# Nanobody mutations against a DUF3783 protein

The target is a DUF3783 domain-containing protein from Thermoplasmata.

Target sequence: MAEIGVMVYGFSKEAALEIREYLERINGEEVALVSGSGREEDIVGDILEDEGYDTFIELEDPRVVMFLGFDGPRIHASMDGFPSLEGGRPIFCTPTERNISWKLKELLEDLMEEREYFRNRQRQGG

Starting nanobody, numbered sequentially along the chain: QVQLQESGGGLVQAGGSLRLSCAASGTIISINAMGWYRQAPGKERELVAGISSGGRTDYADSVKGRFTISRDNAKNTVYLQMNSLKPEDTAVYYCAVSPGLVSSDESLVAYWGQGTQVTVSS

Structure prediction before any mutation:
Amino acid sequence: MAEIGVMVYGFSKEAALEIREYLERINGEEVALVSGSGREEDIVGDILEDEGYDTFIELEDPRVVMFLGFDGPRIHASMDGFPSLEGGRPIFCTPTERNISWKLKELLEDLMEEREYFRNRQRQGG
Amino acid sequence: QVQLQESGGGLVQAGGSLRLSCAASGTIISINAMGWYRQAPGKERELVAGISSGGRTDYADSVKGRFTISRDNAKNTVYLQMNSLKPEDTAVYYCAVSPGLVSSDESLVAYWGQGTQVTVSS
């Protein structure tokens, strides 16, 4: 079992495999790949434990990359060197004690609301 | 590359106030939690306050009611208003940025500032 992993949502299988390969290269170890595609009604924690699930659905938005078991230095390096993918940078996140028990759709909605709030405040300028 | 620059630290007498600022520059991830940790001599670094992109906050019990965190997303800047300062608040204060939502787990912090000294004299 890999000690670190990544959950992806909104990526094709080809893109998901490229993300894993990138993360394995920059972190120097095996990275478990987990897909959230089609599991919007399932609990995040259950999704993260299901490494055998093999459905990937590409979306324009949202595209999410959740780091599993990464520490700050690894997160920093992984985000800074993250490859340019069609459609722009994904939403990056980690599991938290609160969101692990949510349905995936609730997590996705929360991330998109946070992003929309961030974008609106940025446009309105200080 | 994200760079964090703290300012606003200094020497203040007990009961006084300070306002810390931290400006983030470079490529900013789309959502994040920004916050402040502090480390007093001989002690472990601890979360003081954090704030998400959506404005959700968390505070250490020791500063609740005295400190207020806020952020200006347009300037990518986080602020810590510190009132009713005590000698126990003396520490180096570090700006921190993490992906996603607020967490007290410092091991998830992706970017650290260099720190700014706050000294509260009795």

All structures and binding effects here are a model's predictions, plausible but unmeasured.

## Round 1: S30R

What happens when S30, in the binder's CDR1 loop, becomes arginine?

Result: The variant scores far below the start, which remains the working design. S30 only grazes target F118. A long, charged side chain may not fit there, but the model cannot place the variant reliably, so the cause is uncertain.

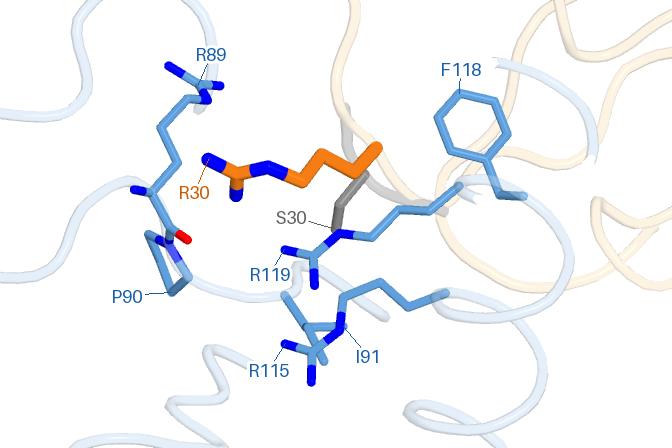
S30R overlaid on the earlier pose, with the old side chain gray, the new one orange and target residues, including R115 and F118, blue. The close-ups each come from a single predicted structure, whose polar contacts are dashed; the text goes by what most predictions agree on, which may be fewer bonds.

## Round 2: L101V and S107R

How does the binder fare with valine at 101 and arginine at 107, both in CDR3?

Result: It is predicted to bind far worse, and both mutations are dropped. L101 rests against target E114, while S107 shares a backbone hydrogen bond with target G72. The variant has no dependable pose, and the two effects cannot be separated.

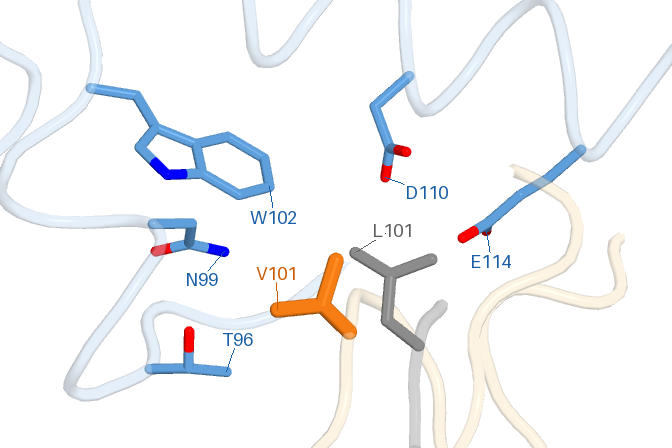
L101V near target T96, D110 and E114.

## Round 3: L108Q and Y111N

What if CDR3 residues L108 and Y111 become glutamine and asparagine?

Result: The pair is far inferior by the score and is discarded. L108 contacts target T94, while Y111 lies against target H76 and M79 and hydrogen-bonds to D80. The polar amides may sacrifice this packing, though no reliable structure shows it.

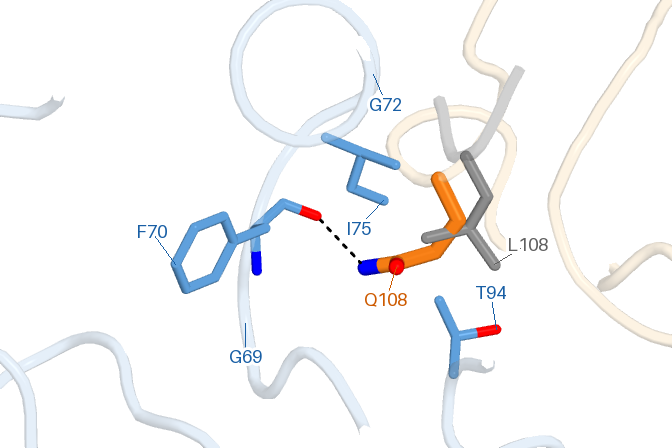
L108Q near target F70, I75 and T94.

## Round 4: S53K

What does lysine do in place of S53 in CDR2?

Result: It is predicted to impair binding severely, so serine stays. S53 touches target F118 and makes a backbone hydrogen bond to target E114. The variant's placement is uncertain, but lysine may be too long for this spot.

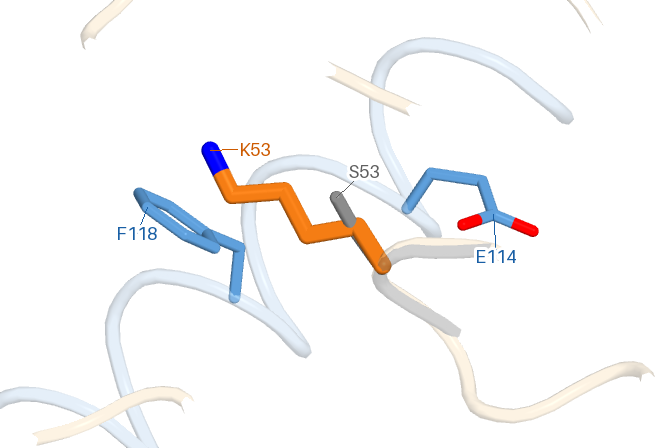
S53K overlaid on the earlier pose, beside target E114 and F118.

## Round 5: Y111W

How does tryptophan compare with tyrosine at CDR3 position 111?

Result: Y111W scores above the start and becomes the working design. Tryptophan keeps the packing against target H76 and M79 and hydrogen-bonds to H76 instead of D80. Its larger ring seems to suit this helix surface, even though binder I29 loses contact with target M79.

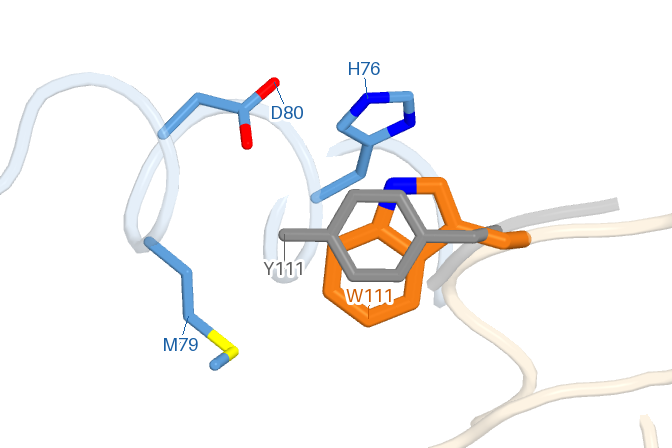
Y111W beside target H76, M79 and D80.

## Round 6: A110Y

What follows when the neighboring binder residue, A110, becomes tyrosine?

Result: The variant is predicted to bind far worse and is set aside. A110 sits against target I75 and H76, its backbone hydrogen-bonded to H76. An aromatic ring could prevent that close approach, although no trustworthy pose emerges.

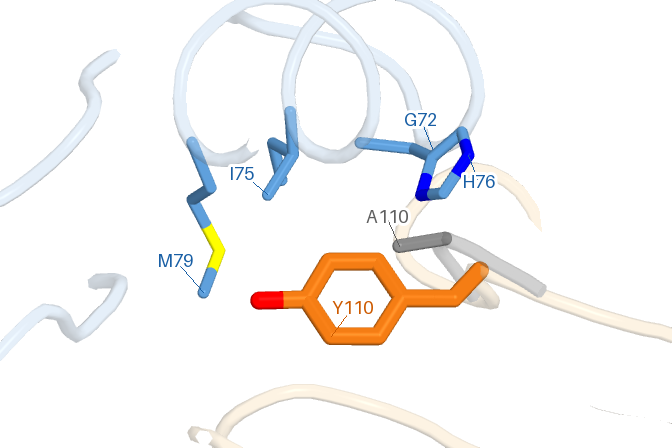
A110Y near target G72, I75 and H76.

## Round 7: A110L

How does leucine fare at the same position?

Result: It scores far below the working design, so alanine stays. Leucine could in principle pack against target I75, yet the model finds no convincing arrangement. Together with tyrosine, this suggests limited room at 110.

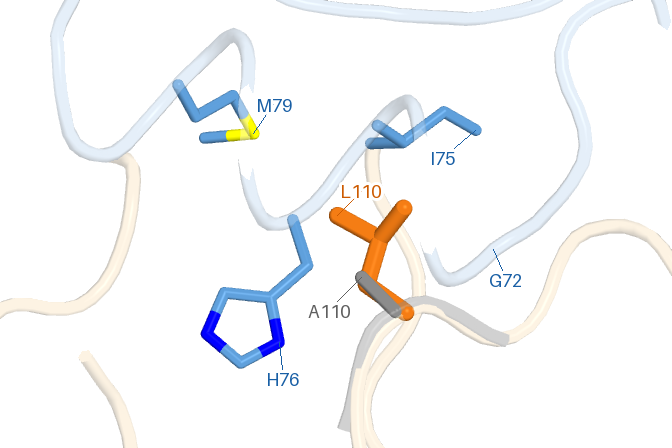
A110L overlaid on the earlier pose, near target I75, H76 and M79.

## Round 8: L108P

What is the effect of proline at CDR3 position 108?

Result: Proline is predicted to impair binding greatly and is rejected. L108 leans on target T94, whereas the variant cannot be placed with confidence. Proline restricts the backbone and lacks an amide hydrogen, so it may distort the loop.

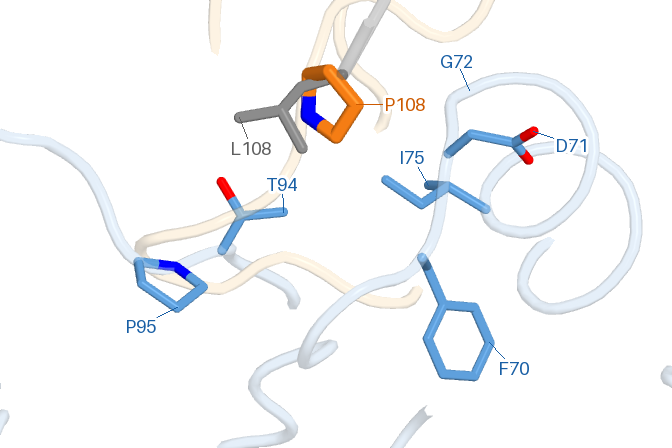
L108P overlaid on the earlier pose, near target F70, I75 and T94.

## Round 9: L108V

What about valine at 108?

Result: It scores about level with the working design, which keeps leucine. Valine packs against target I75 instead of T94, and binder S53 loses contact with target F118. The position appears to tolerate a smaller aliphatic residue that leaves the backbone freer than proline does.

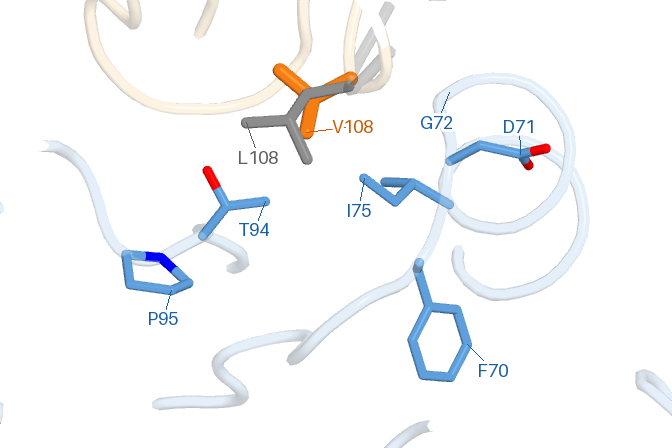
L108V near target I75 and T94.

## Round 10: G100L and S103T

What happens when CDR3 takes leucine at 100 and threonine at 103?

Result: The pair is predicted to improve binding, and both join the working design. G100 makes a backbone hydrogen bond with target F92, whereas L100 packs against target I75, M79, F92, C93 and T94. S103 brushes target T96, but T103 has no lasting contact.

The pose shifts: binder P99 gains target G72 and H76, binder I31 and G54 lose target E114, and binder S53 loses target F118. Covering the largely nonpolar patch between helix and strand plausibly explains the gain, though neither mutation is tested alone.

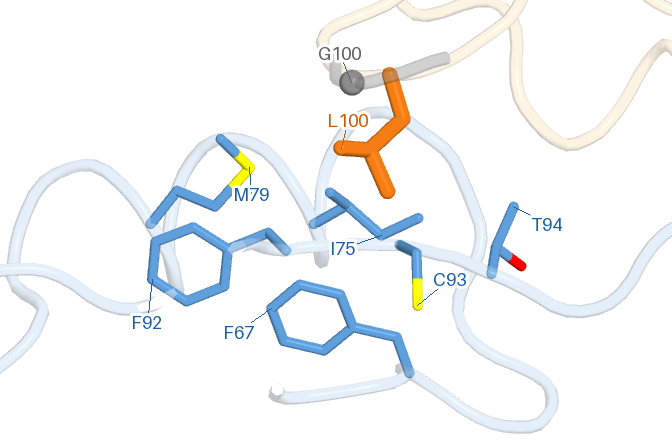
G100L, with the old binder overlaid on the new pose, near target I75, M79 and F92.

## Round 11: L101V and S107R

How do the mutations from round 2 fare in the current working design?

Result: This time they are superior by the score and are carried forward. L101, now against target T94, gives way to a valine that only skims target T94 and T96. R107 keeps the backbone bond to target G72, while binder S53 and G54 regain target F118 and E114, respectively. The shifted pose may explain the reversal, but the contacts at 101 and 107 do not.

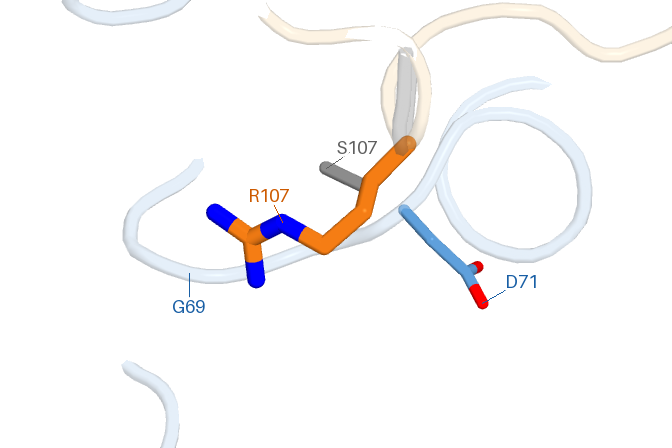
S107R near target G69 and D71.

## Round 12: D58N and L100Q

What comes of asparagine at CDR2 position 58 together with glutamine at CDR3 position 100?

Result: The variant scores far below the working design and is dropped. Neither D58 nor N58 steadily contacts the target. Q100 touches target C93 and hydrogen-bonds to the T94 backbone, but gives up leucine's packing against target F67, I75, M79 and F92. The pose moves, and binder P99 and A110 lose target G72. Lost hydrophobic packing is the likelier cause, though D58N could contribute.

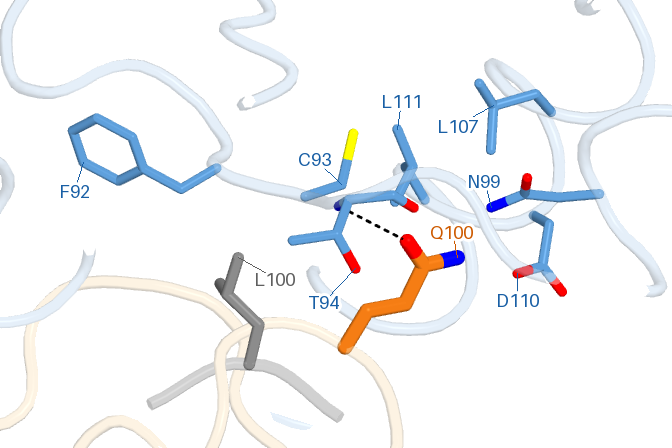
L100Q near target F92, C93 and T94.

## Round 13: D58Y

What does tyrosine do at binder position 58?

Result: Predicted binding is essentially unchanged, and aspartate stays. Neither side chain holds a contact with the target, which probably explains why so different a residue matters so little.

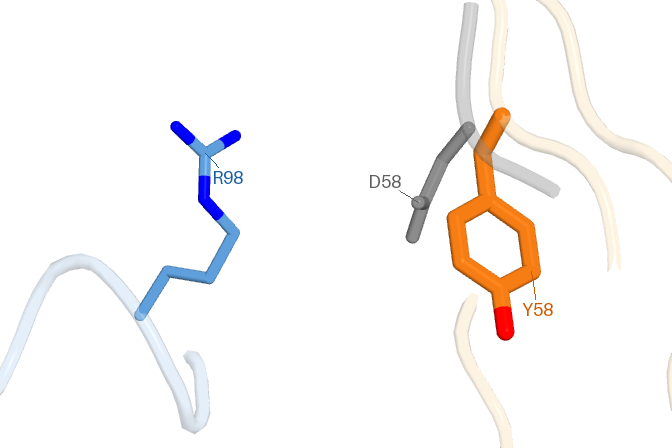
D58Y with target R98.

## Round 14: L100I and V109A

How does CDR3 respond to isoleucine at 100 and alanine at 109?

Result: The variant is far inferior by the score, and neither mutation is kept. L100 covers the nonpolar patch, while V109 only grazes target G72 and P73. Isoleucine branches nearer the backbone and may fit poorly, or V109 may support the loop. Without a reliable pose or separate tests, the cause stays open.

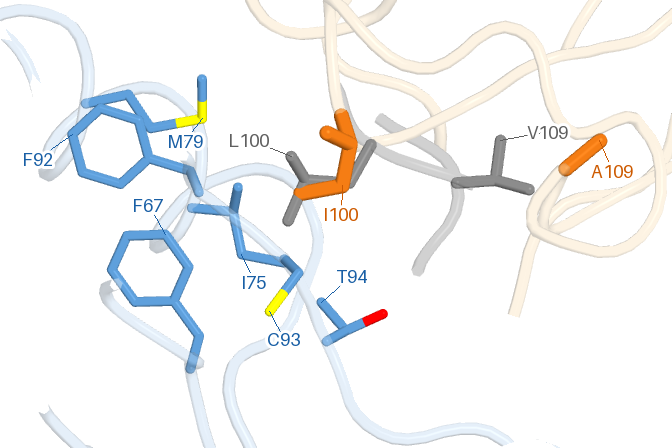
L100I and V109A, with target F67, I75, M79 and F92.

## Round 15: G55D

What happens when G55 in CDR2 becomes aspartate?

Result: The variant is predicted to bind better and becomes the working design. Glycine hardly reaches target E114 and R121, whereas aspartate forms a salt bridge with R121 and both packs against and hydrogen-bonds to target Y117. Binder S30 adds a backbone hydrogen bond to R121. These gains apparently outweigh two losses: binder S53's contact with target F118 and binder R56's salt bridge with target E114.

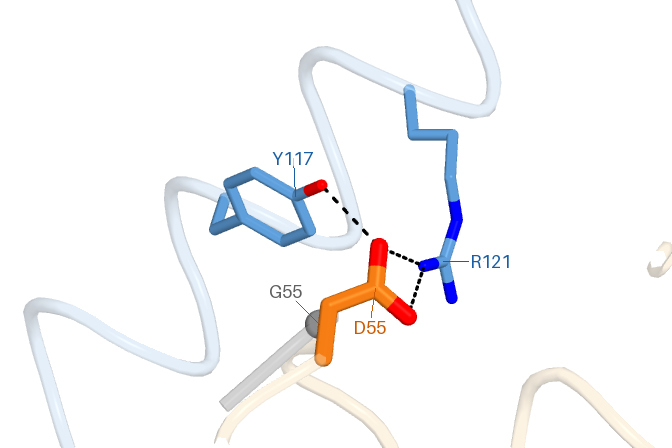
G55D beside target Y117 and R121.

## Round 16: A110S

How does serine compare with alanine at CDR3 position 110?

Result: It scores below the working design, so alanine remains. A110 now packs against target G72 and P73. Serine instead hydrogen-bonds to the G72 backbone, and binder L108 loses target T94. The new bond may not repay the lost packing and the cost of stripping water from a hydroxyl.

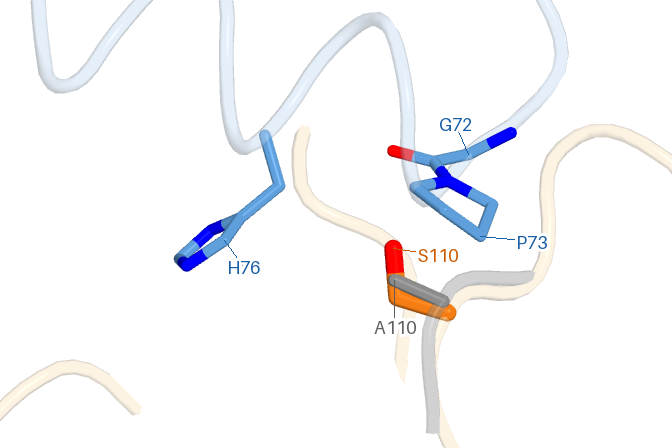
A110S beside target G72, P73 and H76.

## The final design

The best design carries G55D, G100L, L101V, S103T, S107R and Y111W. It scores far above the start, and its interface is modelled with confidence.

Final sequence: QVQLQESGGGLVQAGGSLRLSCAASGTIISINAMGWYRQAPGKERELVAGISSGDRTDYADSVKGRFTISRDNAKNTVYLQMNSLKPEDTAVYYCAVSPLVVTSDERLVAWWGQGTQVTVSS

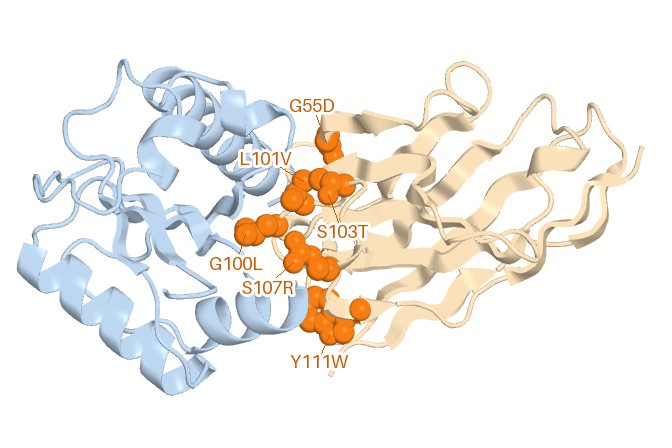
The final complex, with the target pale blue, the binder pale orange and the mutated side chains as orange spheres.

## What this target wants

The predictions favor a largely hydrophobic CDR3. Leucine at binder position 100 covers the target patch around F67, I75, M79 and F92. Beside it, binder P99, a small nonpolar A110 and an aromatic W111 line the target helix from G72 to H76. Binder position 108 accepts leucine or valine, and 107 bonds to target G72 through its backbone.

In CDR2, they favor polar and charged partners for another target helix: binder D55 for Y117 and R121, binder R56 for D110 and E113, and binder S52 and G54 for E114.

The predictions argue against long, positive side chains at binder positions 30 and 53, proline at 108, and bulk or polarity at 110. Replacing L100, or putting amides at 108 and 111, also looks unfavorable, though that evidence comes from paired mutations. Such preferences can depend on context, since a pair that scores poorly in one design can score well once the rest of the loop has changed.